Antibody substitutions against a bacterial BON domain-containing protein

This site on a bacterial BON domain-containing protein posed a mixed chemical problem: a helix rich in arginine and lysine ran into loops bearing tryptophan and aliphatic side chains. A binder had to cover hydrophobic surface right beside charges that are costly to remove from water.

Target sequence: MAGPIDLEVNRQVRKILIRHWIDLGRVLFRSVQGSVTVRGTLERIAGVSEPLTPTIVATIFFELKRAPDVRRLTVDLTNWKEEAGNWKRVEASDITPAAPPSTGVGGTYRIADSTP

Starting antibody Fv: VH: DVQLQESGPSLVKPSQTLSLTCSVTGDSRSVRTVSWIRKFPGNRLEYMGYVDEDGDTVYNPSLKSRISITRDTSKNQYYLDLNSVTTEDTATYYCANIHLNYWGQGTLVTVSA VL: DIVLTQSPATLSVTPGNSVSLSCRASQSVSHFLHWYQQKSHESPRLLIKFATTRVSGIPSRFSGSGSGTDFTLSINSVETEDFGMYFCQQSYSDVGTFGGGTKLEIK

A model of the two together, with the target as the first chain:
Amino acid sequence: MAGPIDLEVNRQVRKILIRHWIDLGRVLFRSVQGSVTVRGTLERIAGVSEPLTPTIVATIFFELKRAPDVRRLTVDLTNWKEEAGNWKRVEASDITPAAPPSTGVGGTYRIADSTP
Amino acid sequence: DVQLQESGPSLVKPSQTLSLTCSVTGDSRSVRTVSWIRKFPGNRLEYMGYVDEDGDTVYNPSLKSRISITRDTSKNQYYLDLNSVTTEDTATYYCANIHLNYWGQGTLVTVSA
Amino acid sequence: DIVLTQSPATLSVTPGNSVSLSCRASQSVSHFLHWYQQKSHESPRLLIKFATTRVSGIPSRFSGSGSGTDFTLSINSVETEDFGMYFCQQSYSDVGTFGGGTKLEIK
């Protein structure tokens, strides 16, 4: 159940993503009792923004983990993966063709309103 | 590309509410969070606040008792209401995306008896 | 509140010469400092984001430097179209703030 602390956590998460010029239309985030999930596609806004680098992605998630009242962070992105503490962009050769059923990719957790 | 356009009255009397509309057209995915900024005579810029795509707002504390920023998701329009205006609220008002890289052309609002 | 202090308030320059504009923050804003140009009757135009990154389409004569509290916008070989107002803006806090501006004018 989301509570009052989760409203402030969501605000802090949004602030961090905005500071890094992340396109909020492509990423989904939610806090439940300080447990934050981030899923979807992590990209900067179109136009004048440079593409994300592994260093910037690492910085973003480091900042998210340290945000006030964030207890846990779970990341399930279509275009980035973390391997051995390093972030890597998911390459086209690694992408499954055609959209699969509701099941997520490896390292992914289902959202709380789905059967676990 | 995306375009932002401010509209509303150019003259408002003291003690009234200043109400402006920001219309967003084109590729609006870059403008899901809209900010309002004003430029006073003398070229000082003031960030007034923003509304995000969930309807949550952040306001400049100096304006918090008087400001309301809202949106209509069906019209892709964003609204600024500033209550109890005085002549010190005379300014050019801009809407922009949250990152301030897309701006409207601005609209001058004069507050005068 | 984070106060951004820009100096000088006015800078007179002959085209072809180089200038530097200063922005100082009252507390660290890390690299979340951006530079804007505003010419008469126009909306602000973003020049430099994240203290040092020039926006696509901005001439290479514009560059930014600094981090934390002290930031500089440099314009090498000023051209006549460069005259106007320059503002710094921080996005570190929820409510971004602007500096007071520097007017760049022809000498």

Residues are numbered sequentially along each chain, not by an antibody scheme. All structures were computed, and every effect rests on a prediction model's rating of the interface rather than on measurement.

Step 1 combined heavy-chain His99Phe and Tyr102Glu. His99 had lain against target Ile18, Trp21 and Ile45 and hydrogen-bonded to the Ile18 backbone, while Tyr102 had grazed target Ala46. The variant was predicted to bind worse, so the starting design remained the running best. It could not be placed reliably; losing the histidine's hydrogen bond or the tyrosine's ring may have been responsible.

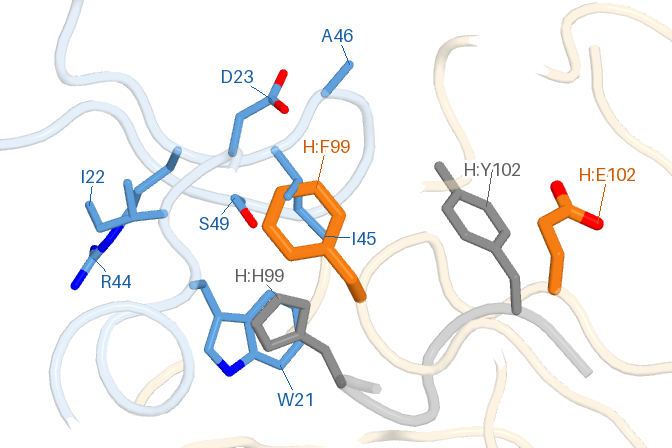
Heavy-chain His99Phe and Tyr102Glu on the earlier pose, with old side chains gray, new ones orange, and target residues, including Trp21, Ile45 and Ala46, blue. Here and below, any dashes link polar atoms that lie close in one sampled model; some don't hold up in repeat predictions, and the text doesn't count them.

Step 2 made light-chain Ser93Glu, replacing a serine with no persistent target contact. The modelled interface improved greatly, and this became the running best. Glu93 formed a salt bridge with target Lys15, which light-chain Asp94 gave up, and light-chain Tyr92 settled against target Arg19. Heavy-chain His99 lost its backbone hydrogen bond. The long acidic side chain probably seated the loop better against the basic helix.

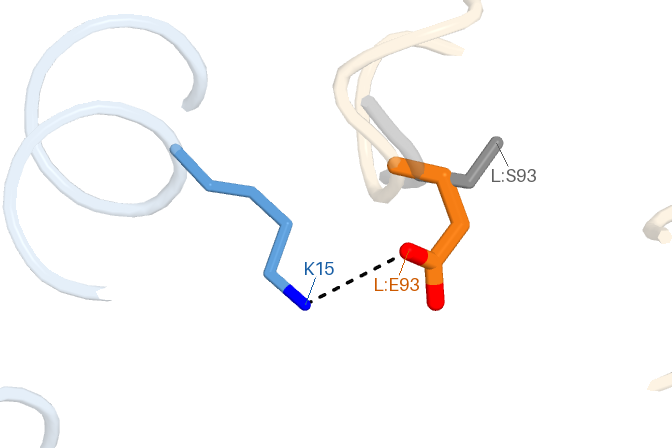
Light-chain Ser93Glu beside target Lys15, with the old binder laid onto the new pose.

Step 3 paired heavy-chain Tyr50Asn with light-chain Phe32Trp. The tyrosine had rested on target Arg14, and the phenylalanine on target Arg19 and His20. Predicted binding was far worse, and the pair was dropped. No dependable pose emerged. Asparagine may have covered too little of the arginine, or tryptophan may have been too bulky.

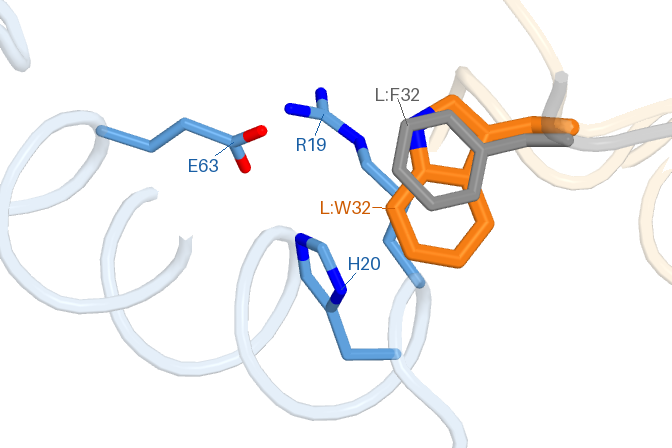
Light-chain Phe32Trp on the earlier pose, with target Arg19, His20 and Glu63.

In step 4, heavy-chain Val58Leu enlarged a residue that then had no consistent contact with the target. The prediction was essentially unchanged, and valine stayed. Leucine also failed to engage the target, which probably explained the indifference.

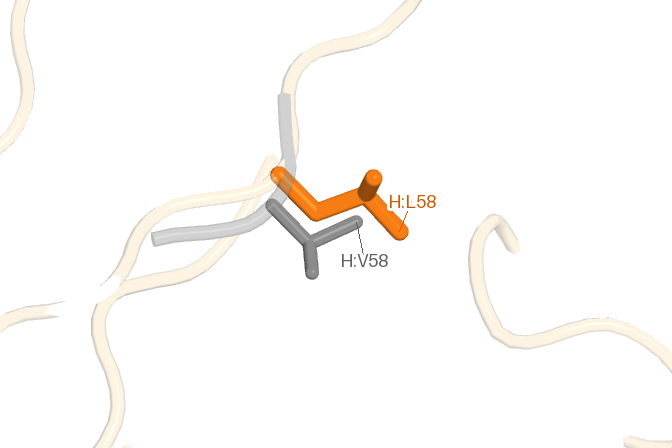
Heavy-chain Val58Leu, with no target residue near enough to draw.

Step 5 introduced light-chain Phe32Thr and His34Val, where the original rings had met target Arg19 and His20, and target Trp21, respectively. The modelled interface deteriorated, and neither was kept. In a shifted pose, Val34 still touched Trp21, but Thr32 reached only Arg19. Light-chain Phe50 left target Arg44, while heavy-chain Tyr50 gained a hydrogen bond to target Arg14. The smaller side chains probably filled this region less well.

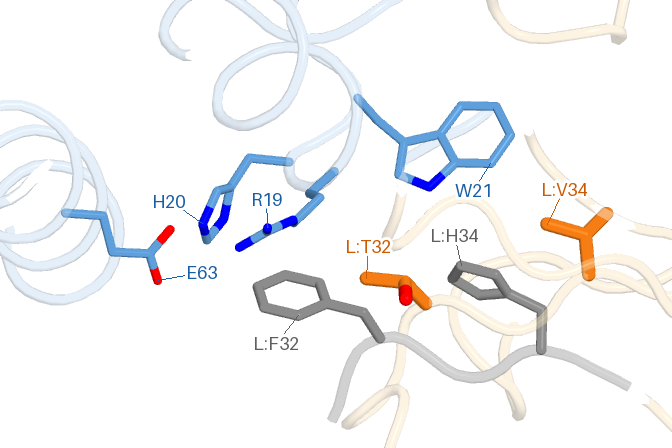
Light-chain Phe32Thr and His34Val with target Arg19, His20, Trp21 and Glu63.

Step 6 brought heavy-chain Ser28Val and Thr33Ser. Ser28 had made no lasting contact, and Thr33 had only brushed target Leu24. Predicted binding stayed about level, leaving the running best in place. Neither new residue engaged the target. Heavy-chain Arg32 lost target Gly25, perhaps offset by heavy-chain Glu53 hydrogen-bonding to that residue's backbone, heavy-chain Asn101 meeting target Trp21, and light-chain Phe50 meeting target His20.

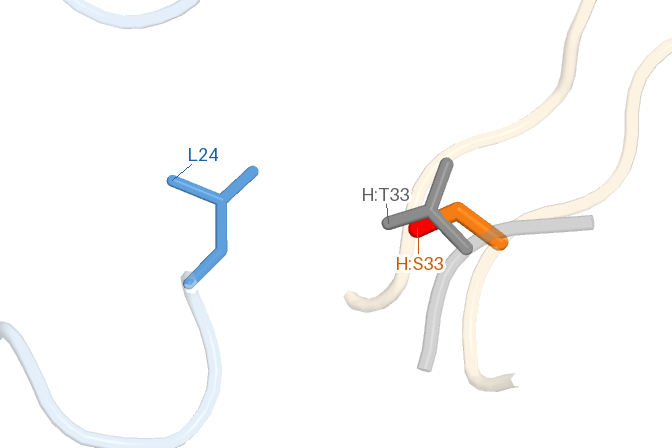
Heavy-chain Thr33Ser near target Leu24.

Step 7 combined light-chain Tyr92Glu and Glu93Ala. Tyr92 had leaned on target Arg19 and hydrogen-bonded to it through its own backbone, while Glu93 had paired with target Lys15. This variant was predicted to bind far worse and was discarded. Its pose was uncertain. Alanine could not keep the salt bridge and glutamate lacked the ring, so either loss could have contributed.

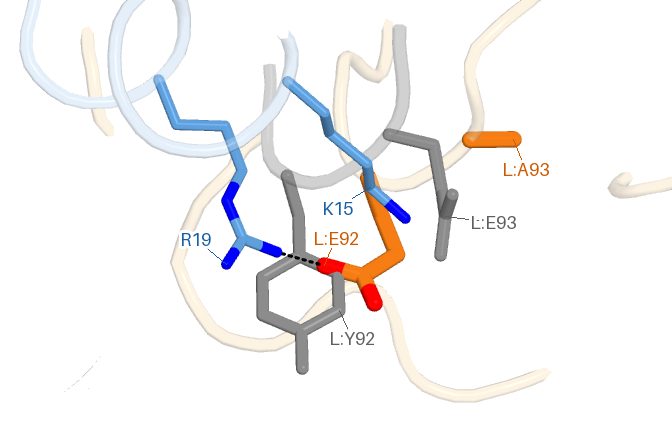
Light-chain Tyr92Glu and Glu93Ala with target Lys15 and Arg19.

Step 8 made light-chain Thr52Ser and Ser91Gly. Thr52 had no stable target contact, and Ser91 had just skimmed target Arg19. The modelled interface improved markedly, and both entered the running best. Ser52 still made no regular contact and Gly91 still only skimmed Arg19, so the contacts did not explain the gain. Glycine may have eased the loop's backbone, but neither substitution was tested alone.

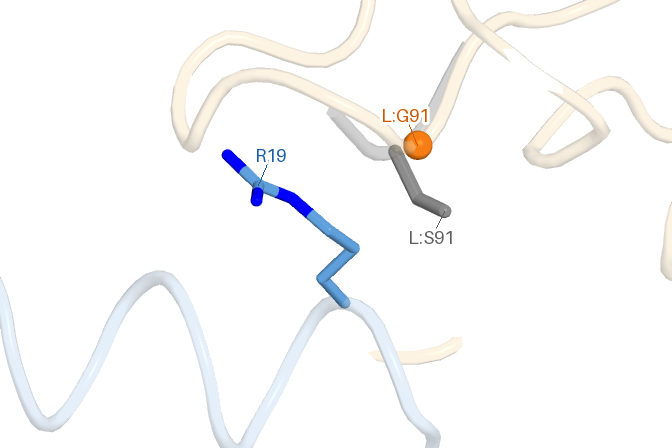
Light-chain Ser91Gly beside target Arg19.

In step 9, heavy-chain Glu53His and Asn101Ala replaced a glutamate that had lightly touched target Leu24 and an asparagine lying against target Val48. The result was predicted to bind better, and both were carried forward. His53 pressed against Leu24, Ala101 kept the Val48 contact, and heavy-chain Tyr102 gained a hydrogen bond to the backbone of target Ala46. Less polar side chains plausibly suited these hydrophobic partners, although their contributions could not be separated.

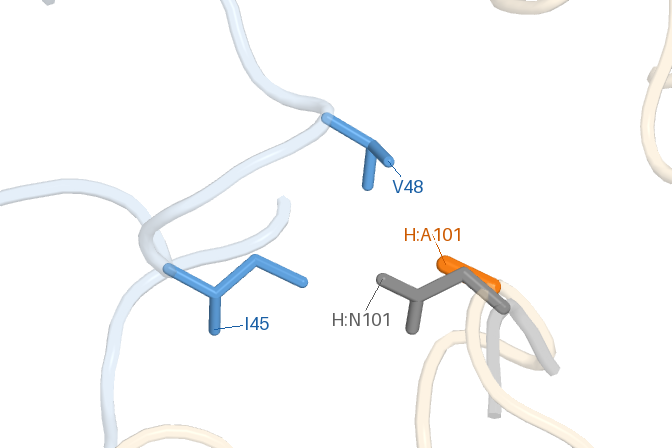
Heavy-chain Asn101Ala with target Ile45 and Val48.

Step 10, heavy-chain Asp56Glu, lengthened an acid that had formed a salt bridge with target Arg14. The modelled interface was about as good as before, and aspartate was retained. Glu56 lay against Arg14 without the bridge. Heavy-chain Asp52 also paired with that arginine, which may have cushioned the loss.

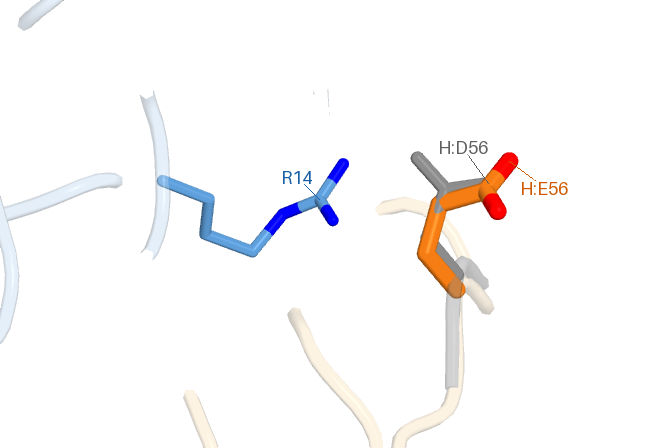
Heavy-chain Asp56Glu beside target Arg14.

Step 11 was light-chain Asp94Leu. By then the aspartate formed a salt bridge with target Arg11 and rested against target Lys15. Predicted binding worsened, so the running best stood. Leucine touched both residues but could balance neither charge, the likely cost. Heavy-chain Tyr50 also lost its packing against target Arg14 and Ile18, as did heavy-chain Val58 against Arg11.

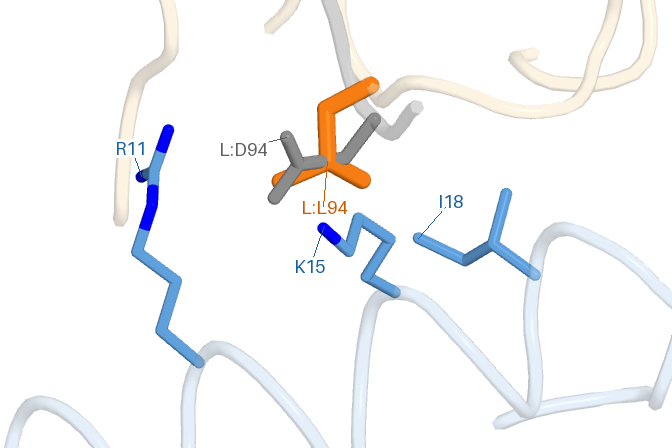
Light-chain Asp94Leu with target Arg11, Lys15 and Ile18.

Step 12 joined light-chain Tyr92Glu and Asp94Trp, changing the ring on target Arg19 and the acid beside target Arg11 and Lys15. The modelled interface deteriorated sharply, and both were rejected. Glu92 formed a salt bridge with Arg19 in place of the earlier packing and backbone hydrogen bond, while Trp94 lay against Arg11 and Lys15. The binder shifted, separating heavy-chain Tyr50 from target Ile18 and heavy-chain Val58 from Arg11, and breaking the bridge from light-chain Lys49 to target Glu50. The new charge pair apparently could not repay these losses.

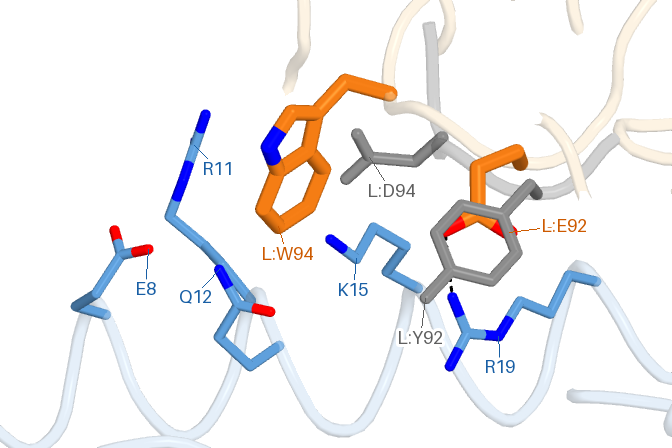
Light-chain Tyr92Glu and Asp94Trp with target Glu8, Arg11, Gln12, Lys15 and Arg19.

In step 13, heavy-chain Tyr102Met replaced the residue hydrogen-bonded to the backbone of target Ala46. The variant was predicted to bind far worse, and tyrosine stayed. No trustworthy pose was found. Methionine lacked both the hydroxyl and the rigid ring, which may have anchored this edge of the interface.

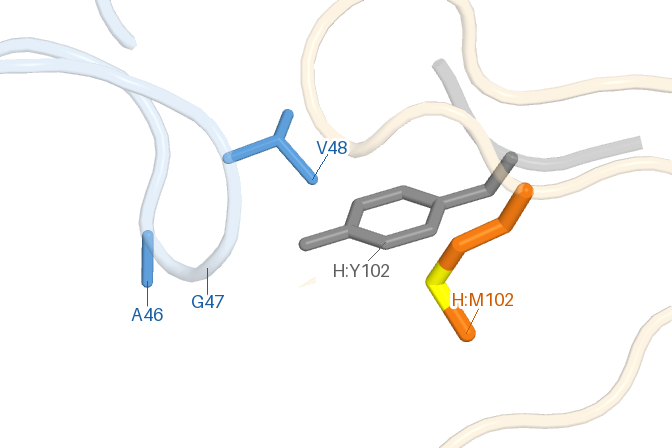
Heavy-chain Tyr102Met on the earlier pose, with target Ala46, Gly47 and Val48.

Step 14 made light-chain Tyr92Gly, at the residue that had met target Arg19 with both ring and backbone. The modelled interface deteriorated, and the substitution was not adopted. Glycine preserved the backbone hydrogen bond but lost the packing, and heavy-chain Val58 lost touch with target Arg11. This suggested that the side chain itself mattered.

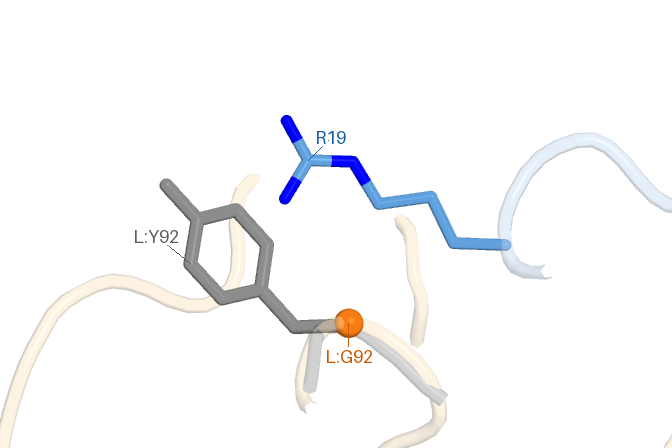
Light-chain Tyr92Gly beside target Arg19.

Step 15 paired light-chain Lys49Arg and Asp94Ser. The framework lysine had lain along target Trp21, hydrogen-bonded to the backbone of target Val48 and paired with target Glu50; the aspartate had engaged target Arg11 and Lys15. Binding was predicted to be worse, and neither was kept. Arg49 retained Trp21 and Glu50 but touched Val48 without the hydrogen bond, while Ser94 lost the Arg11 bridge and scarcely reached Lys15. Heavy-chain Val58 left Arg11, although heavy-chain His99 regained its bond to the target Ile18 backbone. The missing acid would fit step 11, but the arginine could also have contributed.

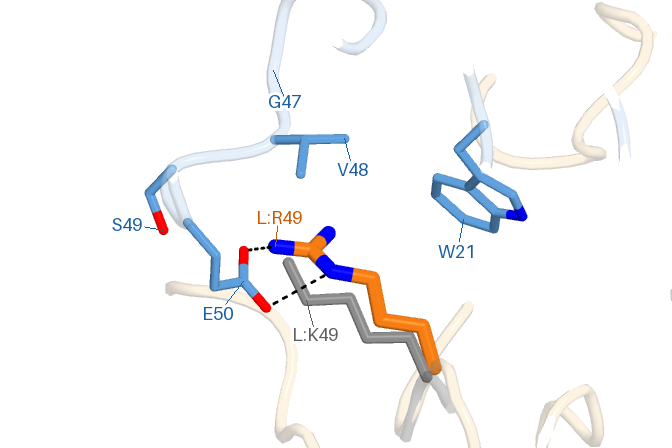
Light-chain Lys49Arg with target Trp21, Gly47, Val48, Ser49 and Glu50.

The overall best design came from step 9 and carried light-chain Thr52Ser, Ser91Gly and Ser93Glu with heavy-chain Glu53His and Asn101Ala. Its interface was confidently modelled, and it was predicted to bind far better than the start.

Final design: VH: DVQLQESGPSLVKPSQTLSLTCSVTGDSRSVRTVSWIRKFPGNRLEYMGYVDHDGDTVYNPSLKSRISITRDTSKNQYYLDLNSVTTEDTATYYCANIHLAYWGQGTLVTVSA VL: DIVLTQSPATLSVTPGNSVSLSCRASQSVSHFLHWYQQKSHESPRLLIKFASTRVSGIPSRFSGSGSGTDFTLSINSVETEDFGMYFCQQGYEDVGTFGGGTKLEIK

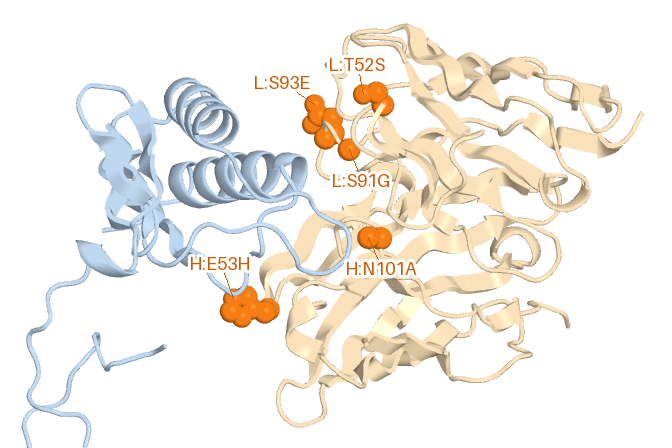
The whole final complex, with the target pale blue, the binder pale orange and side chains that differ from the start as orange spheres.

Against the target's basic helix, the predictions favored acids: light-chain Glu93 for Lys15 and light-chain Asp94 for Arg11. Heavy-chain Asp52 and Asp56 met target Arg14, with glutamate tolerated at 56. Rings appeared to complement these charges, with light-chain Tyr92 and Phe32 on target Arg19 and heavy-chain Tyr50 on target Arg14 and Ile18.

Along the target's loops, the favored design surrounded Trp21 with heavy-chain His99 and light-chain His34, Leu46, Lys49 and Phe50, and held the Ala46 backbone with heavy-chain Tyr102. The less polar heavy-chain His53 and Ala101, like the small light-chain Ser52 and Gly91, were supported only as a pair. The predictions argued against removing the light-chain acids, replacing the contacting tyrosines, or assuming that every target arginine is better met by an acid than by a ring.